Designing a minibinder against a Nocardioides TetR-type protein

This site, on an HTH tetR-type domain-containing protein from Nocardioides, mixes oily and aromatic side chains with charged ones. A binder has to cover the nonpolar surface without stranding polar groups away from water or a partner. Every structure and outcome here is a model's prediction, not a laboratory measurement.

Target sequence: MRVRVALPSGRADRVEPKARLTVDRIVDAAMELMKREGYDNVSMRSLARELDTGPASLYAHVANKDELDQYVIDRISGMLEIPDPDPDRWQEQLKELMRGMLQLFREHPGSARAAMGMIPTMEGGLRAAEGMMAIAIAGGVTPQAAAWFCDLSAAYVGAIAYEESIWTARENSTAAGEQPDHAAIDEQLRTFVEGMGDRFPVLVRFATELTAGGGDDRFEFGLDVLISGLAAVSKRYS

Starting binder, the first lead: MSYQLLLGLIAALVEEVRDDPDADDLWEELIAAVEILNAHDPTSPEGAQALNDIIAIGAEYAERKARRR

Modelled complex:
């Protein structure tokens, strides 16, 4: 409950009857619109409609869709739970951070596409990078390797999240009233790869392995490779 | 399989079908689907359907080639 100080008459209070349009309110609306209607429906026009405001008022705070996307991704990055560094658990803590970011992308459909190619330059992204470096360094990773690992991990998680959204959309694009199982979908893709003939003999020979990997299997394999590799080679990059 | 690798395989399929005189029917279908894929985000309904169509064409072409040999 807020206690207000009454102002004497004769000096108008400029307090608006409802909350002012701010970047935070714009981002809140964008995230709700994205959650409700999906990434393709978040535009400067639909956002202006969601906020019951004119486009000119919106552009006064956010210059374009690319800038909006930066604010949205920054807000999502800021939701990441960052543990205090534990030197005895640093490899698992790095995996937990990368799993957490993937989960945030999953909970915000369309966000991974918006994040592709961005450099974290805002508060939320900087906090995530600060936490990751602190965990790696506490584990004995050199500062240079830790810094390059931040870049590598962001690229990996972002790409995996985006590719998940493509595969999910493909799986959901089925004949009306039917949901083919994943095995049937994988078989068709495997047949396509097997048909590539003599040009790509290794791909053809191992088409089963190339097209396999559901759920979290590919992501967890990548975590194992990246973090074991970091541990094994970090001293070479001081 | 990565999406980038799939795009590479699709490009290779386009070249192979283009050069195959016995696949003119698949060529027309393939190009139409590729044009839709190029025009849409792959996560959109149109892009996702185009991906499925291209993969199905690729599988059909593979089966056709296997029957020739």
């Amino acid at each position: 409950m807020r206690v207000r100080v009454a102002l004497p008459s004769g000096r108008a209070d400029r307090v608006e009857p409802k909350a002012r349009l701010t970047v935070d309110r714009i981002v809140d609306a964008a995230m709700e619109l994205m959650k409700r209607e999906g990434y393709d429906n978040v535009s400067m026009r639909s956002l202006a409609r969601e906020l019951d405001t004119g486009p000119a008022s919106l552009y006064a705070h956010v210059a374009n869709k690319d800038e909006l996307d930066q604010y949205v991704i920054d807000r999502i990055s800021g939701m990441l739970e960052i543990p205090d560094p534990d030197p005895d658990r640093w490899q698992e803590q790095l995996k937990e951070l990368m799993r957490g970011m993937l989960q945030l992308f999953r909970e915000h459909p369309g966000s991974a596409r918006a994040a592709m190619g961005m450099i974290p330059t805002m508060e939320g992204g900087l906090r995530a990078a600060e936490g990751m470096m602190a965990i790696a360094i506490a584990g004995g990773v050199t500062p240079q390797a830790a810094a390059w690992f931040c870049d590598l991990s962001a690229a990996y998680v972002g790409a995996i999240a985006y590719e998940e959204s493509i595969w999910t959309a493909r799986e959901n694009s089925t004949a009306a009233g039917e949901q083919p199982d994943h095995a049937a979908i994988d078989e068709q893709l495997r047949t396509f790869v097997e048909g590539m003939g003599d040009r790509f003999p290794v791909l053809v020979r191992f088409a089963t392995e190339l097209t396999a990997g559901g759920g979290d299997d590919r992501f967890e394999f990548g975590l194992d490779v990246l973090i074991s590799g970091l541990a094994a080679v970090s001293k070479r990059y001081s | 399989m990565s999406y980038q690798l799939l795009l590479g395989l699709i490009a290779a399929l386009v070249e192979e079908v283009r050069d195959d005189p016995d696949a003119d029917d698949l060529w027309e279908e393939l190009i139409a689907a590729v044009e839709i894929l190029n025009a849409h985000d792959p996560t959109s309904p149109e892009g996702a359907q185009a991906l499925n169509d291209i993969i199905a064409i690729g599988a059909e072409y593979a089966e056709r080639k296997a029957r020739r040999r």

The 69-residue binder meets the target through its first and third helices and its loops. Residues numbered above 69 belong to the target, as does Asp40; all others are the binder's.

The first round makes A12E and L13I in helix 1, where Ala12 rests on Phe200 and Leu13 on Phe192. The predicted outcome is a less stable complex. Ile13 keeps Phe192, and Glu12 forms a salt bridge with Arg199 while Glu15 loses its own. The new charge may merely displace an existing partner, though neither edit is isolated.

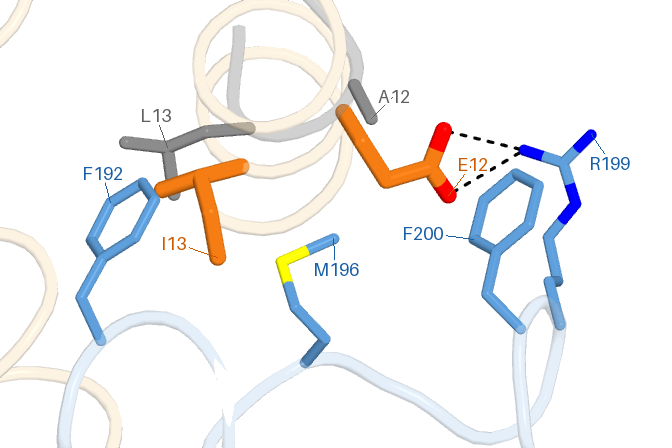
A12E and L13I near Phe192, Met196, Arg199 and Phe200, with old side chains gray, new ones orange and target residues blue. Dashes in these pictures mark polar contacts in a single prediction; the description keeps to bonds found in a majority of the models.

Round 2 tries K65I in helix 3, where Lys65 hydrogen-bonds to the backbone of Gly195. With this edit, binding is expected to weaken. Ile65 finds no lasting contact, and its side chain cannot donate a hydrogen bond, which probably costs it in this setting.

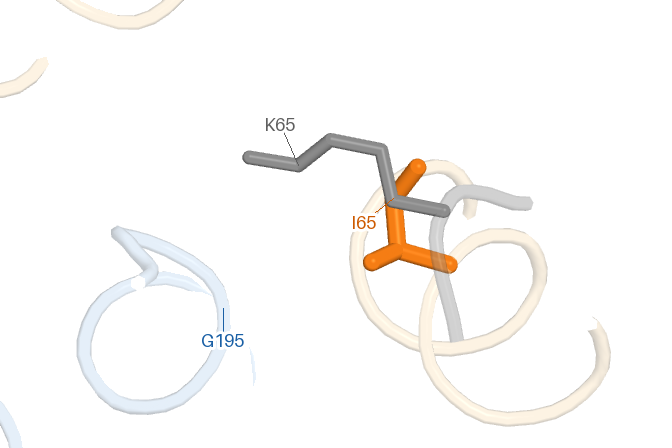
K65I beside the target's Gly195.

Round 3 makes I36T in helix 2, at a residue with no regular target contact. Predicted affinity is about maintained. Thr36 also stays clear of the target, so the starting design remains the current lead.

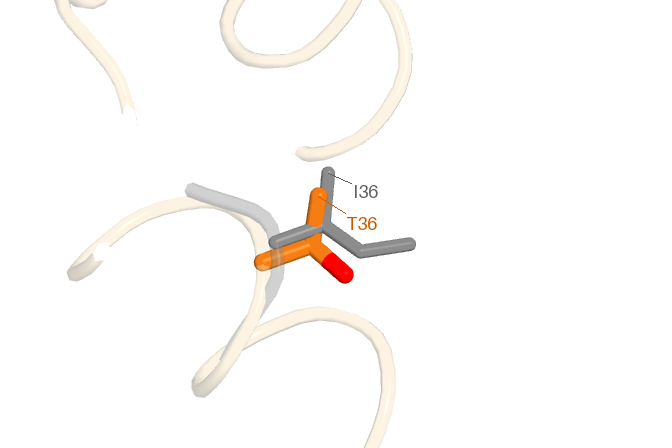
I36T, with no target residue near enough to draw.

Round 4 combines Y3W and A59W. Tyr3 lies against Ile166 and Glu163, with a backbone hydrogen bond to the latter, and Ala59 meets Gln188 and Thr191. The pair sharply lowers predicted affinity. The model cannot place the binder reliably; either large indole ring could be crowding the interface.

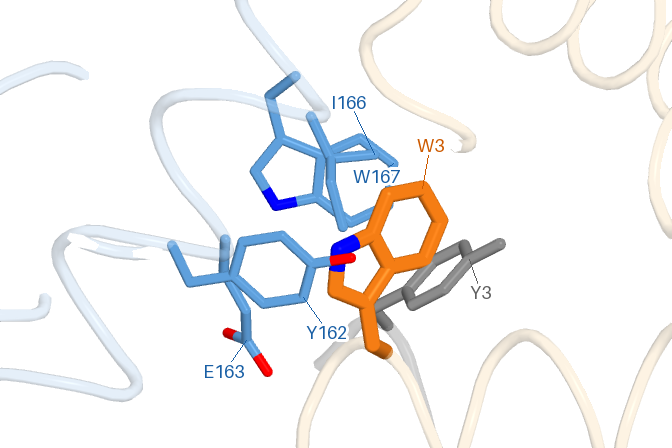
Y3W laid onto the earlier pose, near Tyr162, Glu163, Ile166 and Trp167.

Round 5 pairs D41E with A62G. The loop residue Asp41 forms a salt bridge with Arg113, and Ala62 touches Thr191. By the model's reckoning, the variant binds about as well as the current lead. Glu41 preserves the charge and the bridge, while Gly62 only grazes Gly195. The edits are not kept.

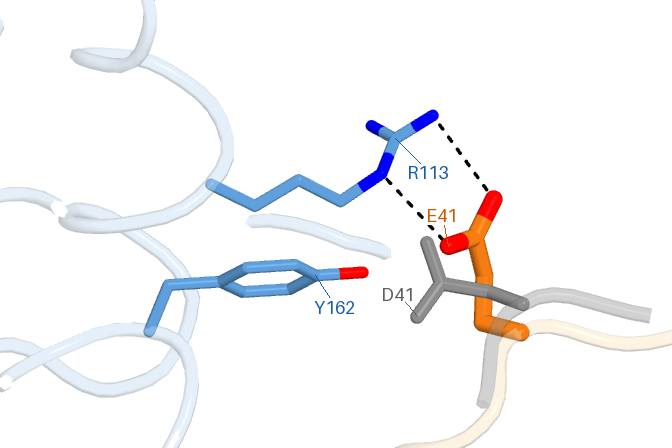
D41E near Arg113 and Tyr162.

Round 6 applies D41E, A62G and K65I together with E16N. The original residues contact Arg113, Thr191 and Gly195 respectively, while Glu16 brushes Met196. The computed outcome is a more stable complex, and all four edits carry forward. Asn16 and the backbone of Ala12 now hydrogen-bond to Arg199, although Glu41 touches Arg113 without a salt bridge. Since the other edits did not help earlier, the amide at 16 is a plausible contributor, but it is never tested alone.

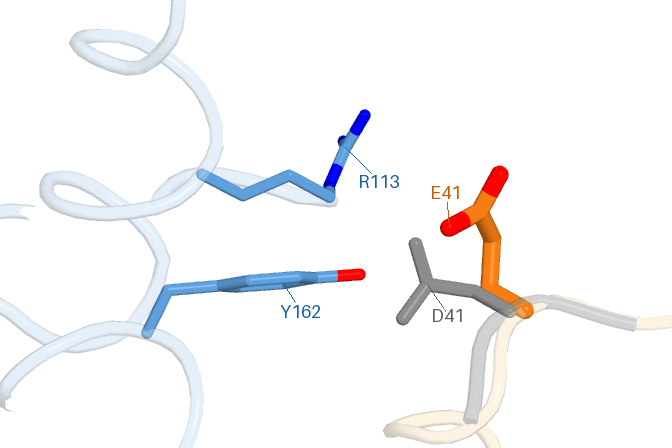
D41E beside Arg113 and Tyr162.

Round 7 introduces I10Y, A12Y, T43W and N52D. Ile10 touches Phe192, the Ala12 backbone bonds to Arg199, Thr43 lies on Ser165 and Ile166, and Asn52 hydrogen-bonds to Arg170. With these edits, binding is predicted to weaken greatly. No dependable arrangement emerges. The added aromatic bulk is a suspect, but blame cannot be divided.

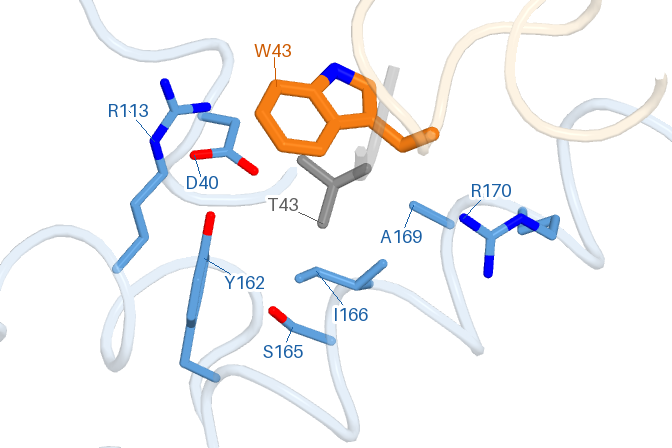
T43W among the target's Asp40, Arg113, Tyr162, Ser165, Ile166, Ala169 and Arg170.

Round 8 makes L9W and R69H. Leu9 nestles against Phe192 and Met196, while the terminal Arg69 has no persistent partner. Modelled affinity worsens severely. The binder shifts: Trp9 meets Gln188, Leu189 and Phe192, and both Leu6 and Ile10 lose Phe192. The ring probably does not fit the space leucine occupied.

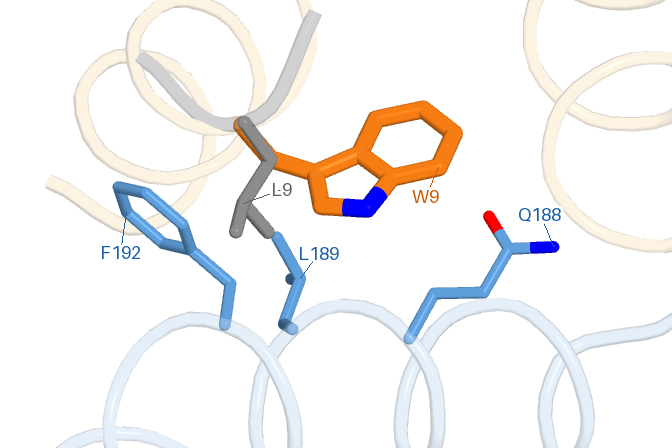
L9W near Gln188, Leu189 and Phe192, with the old binder laid onto the new pose.

Round 9 tests L13R and E63Q. Leu13 covers part of Phe192, and Glu63 skims Thr191. These edits lower predicted affinity a great deal. Gln63 still skims Thr191, while Arg13 touches Phe192 and Met196 and bonds to the Gly195 backbone; Asn16 loses Arg199. A positive charge on nonpolar surface may cost more than the new bond repays.

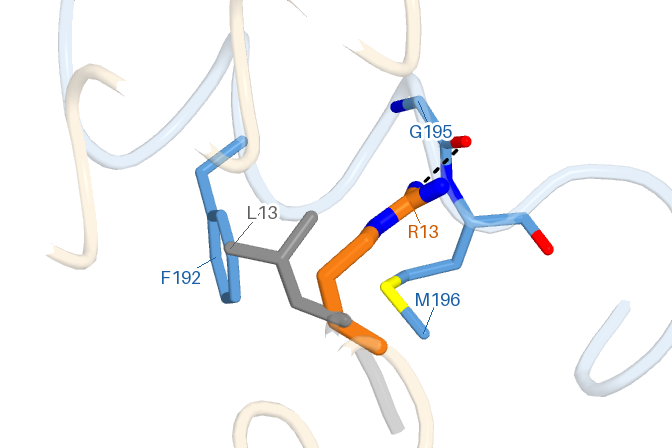
L13R against Phe192, Gly195 and Met196.

Round 10 combines L6F and N52D. Leu6 sits against Trp167 and Phe192, and Asn52 hydrogen-bonds to both the side chain and backbone of Arg170. The model rates this variant a weaker binder than the current lead. Phe6 adds Leu189, and Asp52 trades those hydrogen bonds for a salt bridge to Arg170. Aspartate lacks the amide's donor group, which may matter, as may the bulk of Phe6.

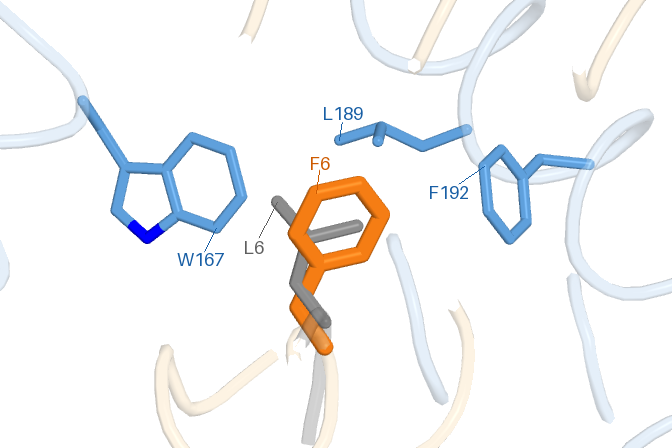
L6F beside Trp167, Leu189 and Phe192.

Round 11 makes I55W in helix 3, where Ile55 contacts Arg170, Gln188, Leu189 and Phe192. The edit is predicted to destabilize the complex. Trp55 reaches Trp167 and Ile185 but leaves Phe192. Despite its wider reach, the flat ring seems to fit less well than a compact, branched chain.

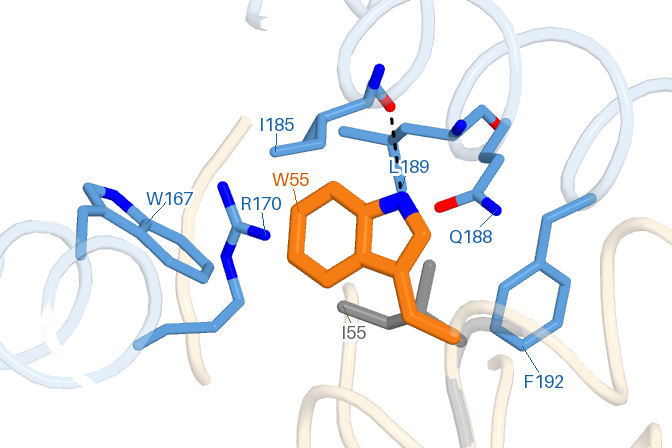
I55W among Trp167, Arg170, Ile185, Gln188, Leu189 and Phe192.

Round 12 tries I10T, replacing a helix 1 residue that leans on Phe192. With this edit, binding is expected to improve, and the variant becomes the current lead. Thr10 hardly reaches Phe192, but Ile54 now meets that ring, and Ile55 moves from Arg170 to Trp167 and Ile185. The smaller side chain may give helix 3 room to settle.

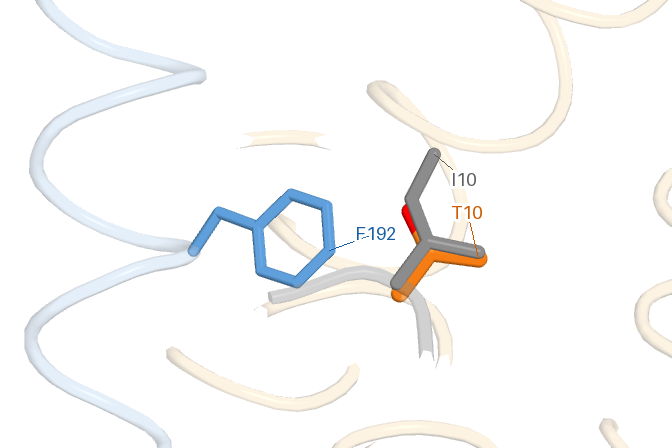
I10T next to Phe192.

Round 13 introduces S2K, A12Q, N16W and T43A. Ser2 lightly touches Glu163 and Arg218, Ala12 meets Arg199 and Phe200, Asn16 bonds to Arg199, and Thr43 bonds to the target's Asp40 while resting on Ser165 and Ile166. Predicted affinity falls steeply. The binder's placement becomes uncertain. Removing the hydrogen-bonding side chains at 16 and 43 could contribute, but no edit is isolated.

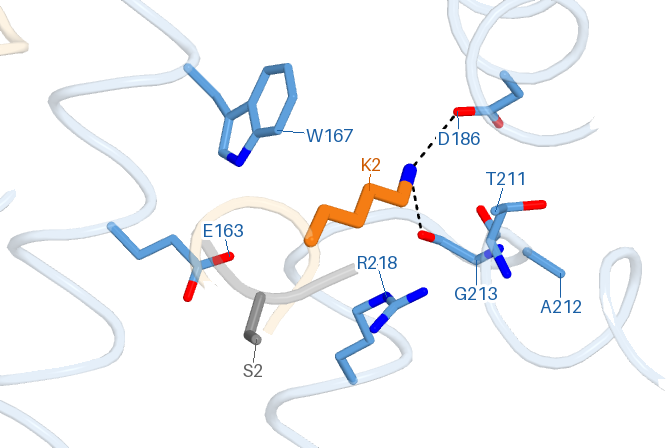
S2K near Glu163, Trp167, Asp186, Thr211, Ala212, Gly213 and Arg218.

Round 14 makes N38D and R69Q. Asn38, in helix 2, has no consistent target contact, and Arg69 grazes Gly197 and Asp198. Together they raise predicted affinity, and both carry forward. Neither new residue holds a contact, though Glu41 lies closer against Arg113. The binder becomes more negative, but the contacts do not clearly explain the gain.

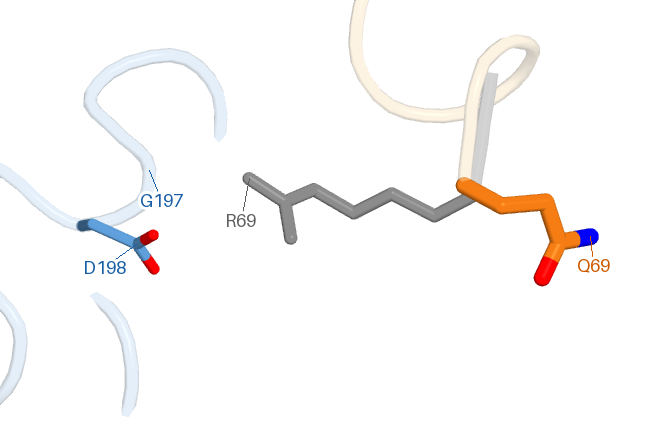
R69Q near Gly197 and Asp198.

Round 15 tests L9R alone, at the leucine lying against Phe192 and Met196. By the model's reckoning, this is a far weaker binder than the current lead. It has no trustworthy bound position. Taken with round 8, this suggests a snug nonpolar site that accepts neither a charge nor a much larger side chain.

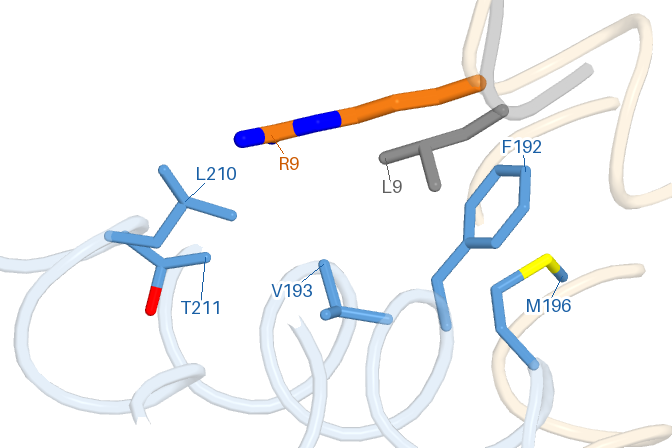
L9R laid onto the earlier pose, near Phe192, Val193, Met196, Leu210 and Thr211.

Round 16 combines Y3R, A12T, L13I and P42F. Tyr3 touches Glu163 and Ile166, Ala12 meets Arg199 and Phe200, Leu13 covers Phe192, and Pro42 rests on Ile166. The predicted outcome is a strongly destabilized complex. The model settles on no clear docking, perhaps because Tyr3 and Pro42, both partners of Ile166, change at once; the helix 1 edits may also contribute.

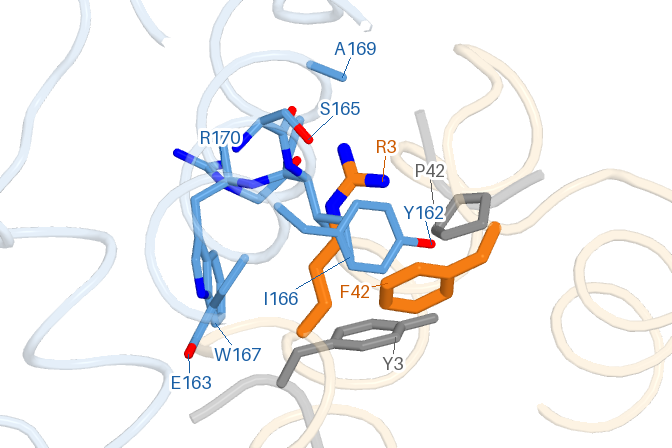
Y3R and P42F laid onto the earlier pose, near Tyr162, Glu163, Ile166, Trp167 and Arg170.

Round 17 applies V17A, D24P, E41D and E63R. Val17 and Asp24 make no sustained target contact, Glu41 lies along Arg113 in a salt bridge, and Glu63 skims Thr191. With these edits, binding is expected to weaken. Asp41 keeps the bridge but loses the close packing, and the other contacts scarcely change. The shorter acid could matter, but so could a proline disturbing helix 2.

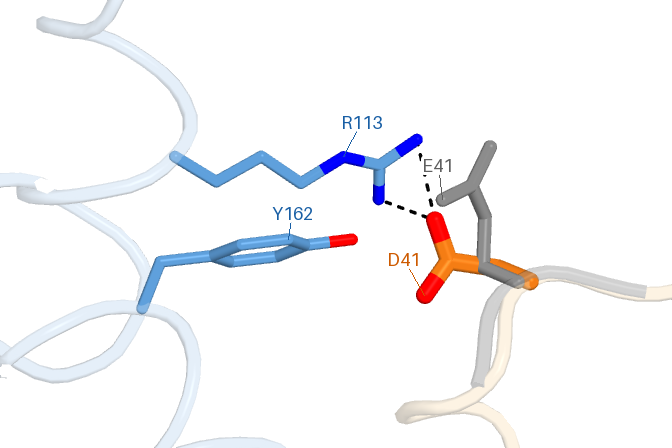
E41D beside Arg113 and Tyr162.

Round 18 makes P42L and A48L, where Pro42 touches Ile166 and Ala48, in helix 3, touches Ala169. Modelled affinity worsens greatly. The leucines keep those partners and Leu48 adds Arg170, but Glu41, Thr43 and Leu51 lose packing against Arg113, Ile166 and Arg170 respectively. Extra bulk or the loss of proline's rigidity may unseat the loop.

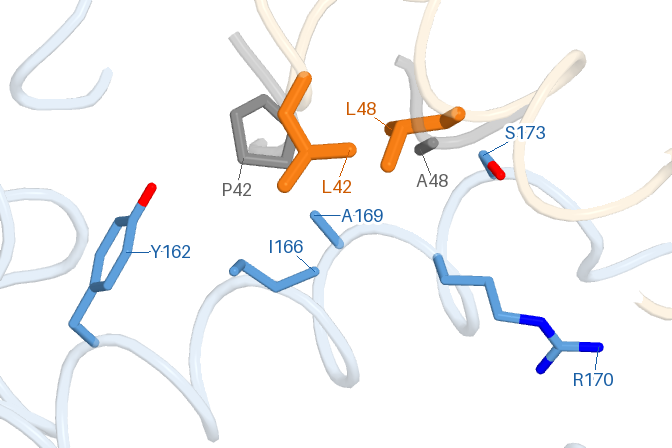
A48L and P42L near Tyr162, Ile166, Ala169, Arg170 and Ser173.

The best design is the lead from round 14, carrying I10T, E16N, N38D, D41E, A62G, K65I and R69Q. It is predicted to bind far better than the start, and its modelled interface is confident.

Final sequence: MSYQLLLGLTAALVENVRDDPDADDLWEELIAAVEILDAHEPTSPEGAQALNDIIAIGAEYGERIARRQ

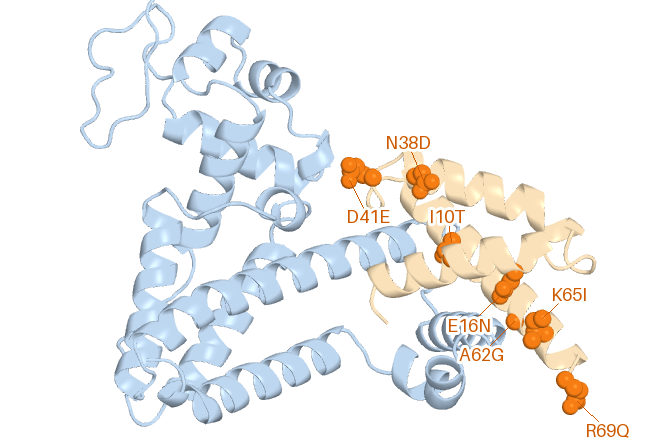
The final complex, with the target pale blue, the binder pale orange and side chains that differ from the start as orange spheres.

The predictions favor medium-sized aliphatic side chains on the nonpolar surface: Leu6, Leu9 and Leu13 around Phe192, and Ile55 against Trp167, Ile185 and Leu189. Position 10 does better with the smaller threonine. Met1 and Leu5 cover Leu210, while Tyr3, Pro42 and Thr43 cover Ile166. Around these, the favored design offers Glu15 and Asn16 to Arg199, an acid at 41 to Arg113, Thr43's hydroxyl to the target's Asp40, and a neutral amide at 52 to Arg170 and Ser173.

The predictions argue most directly against arginine at 9 and tryptophan at 55. Evidence from combined edits also discourages a charge at 13 and enlarging Leu9, Ala12, Pro42, Ala48 or Ala59. An added contact or salt bridge is not enough in these models, which tend to favor side chains that leave their neighbors well seated.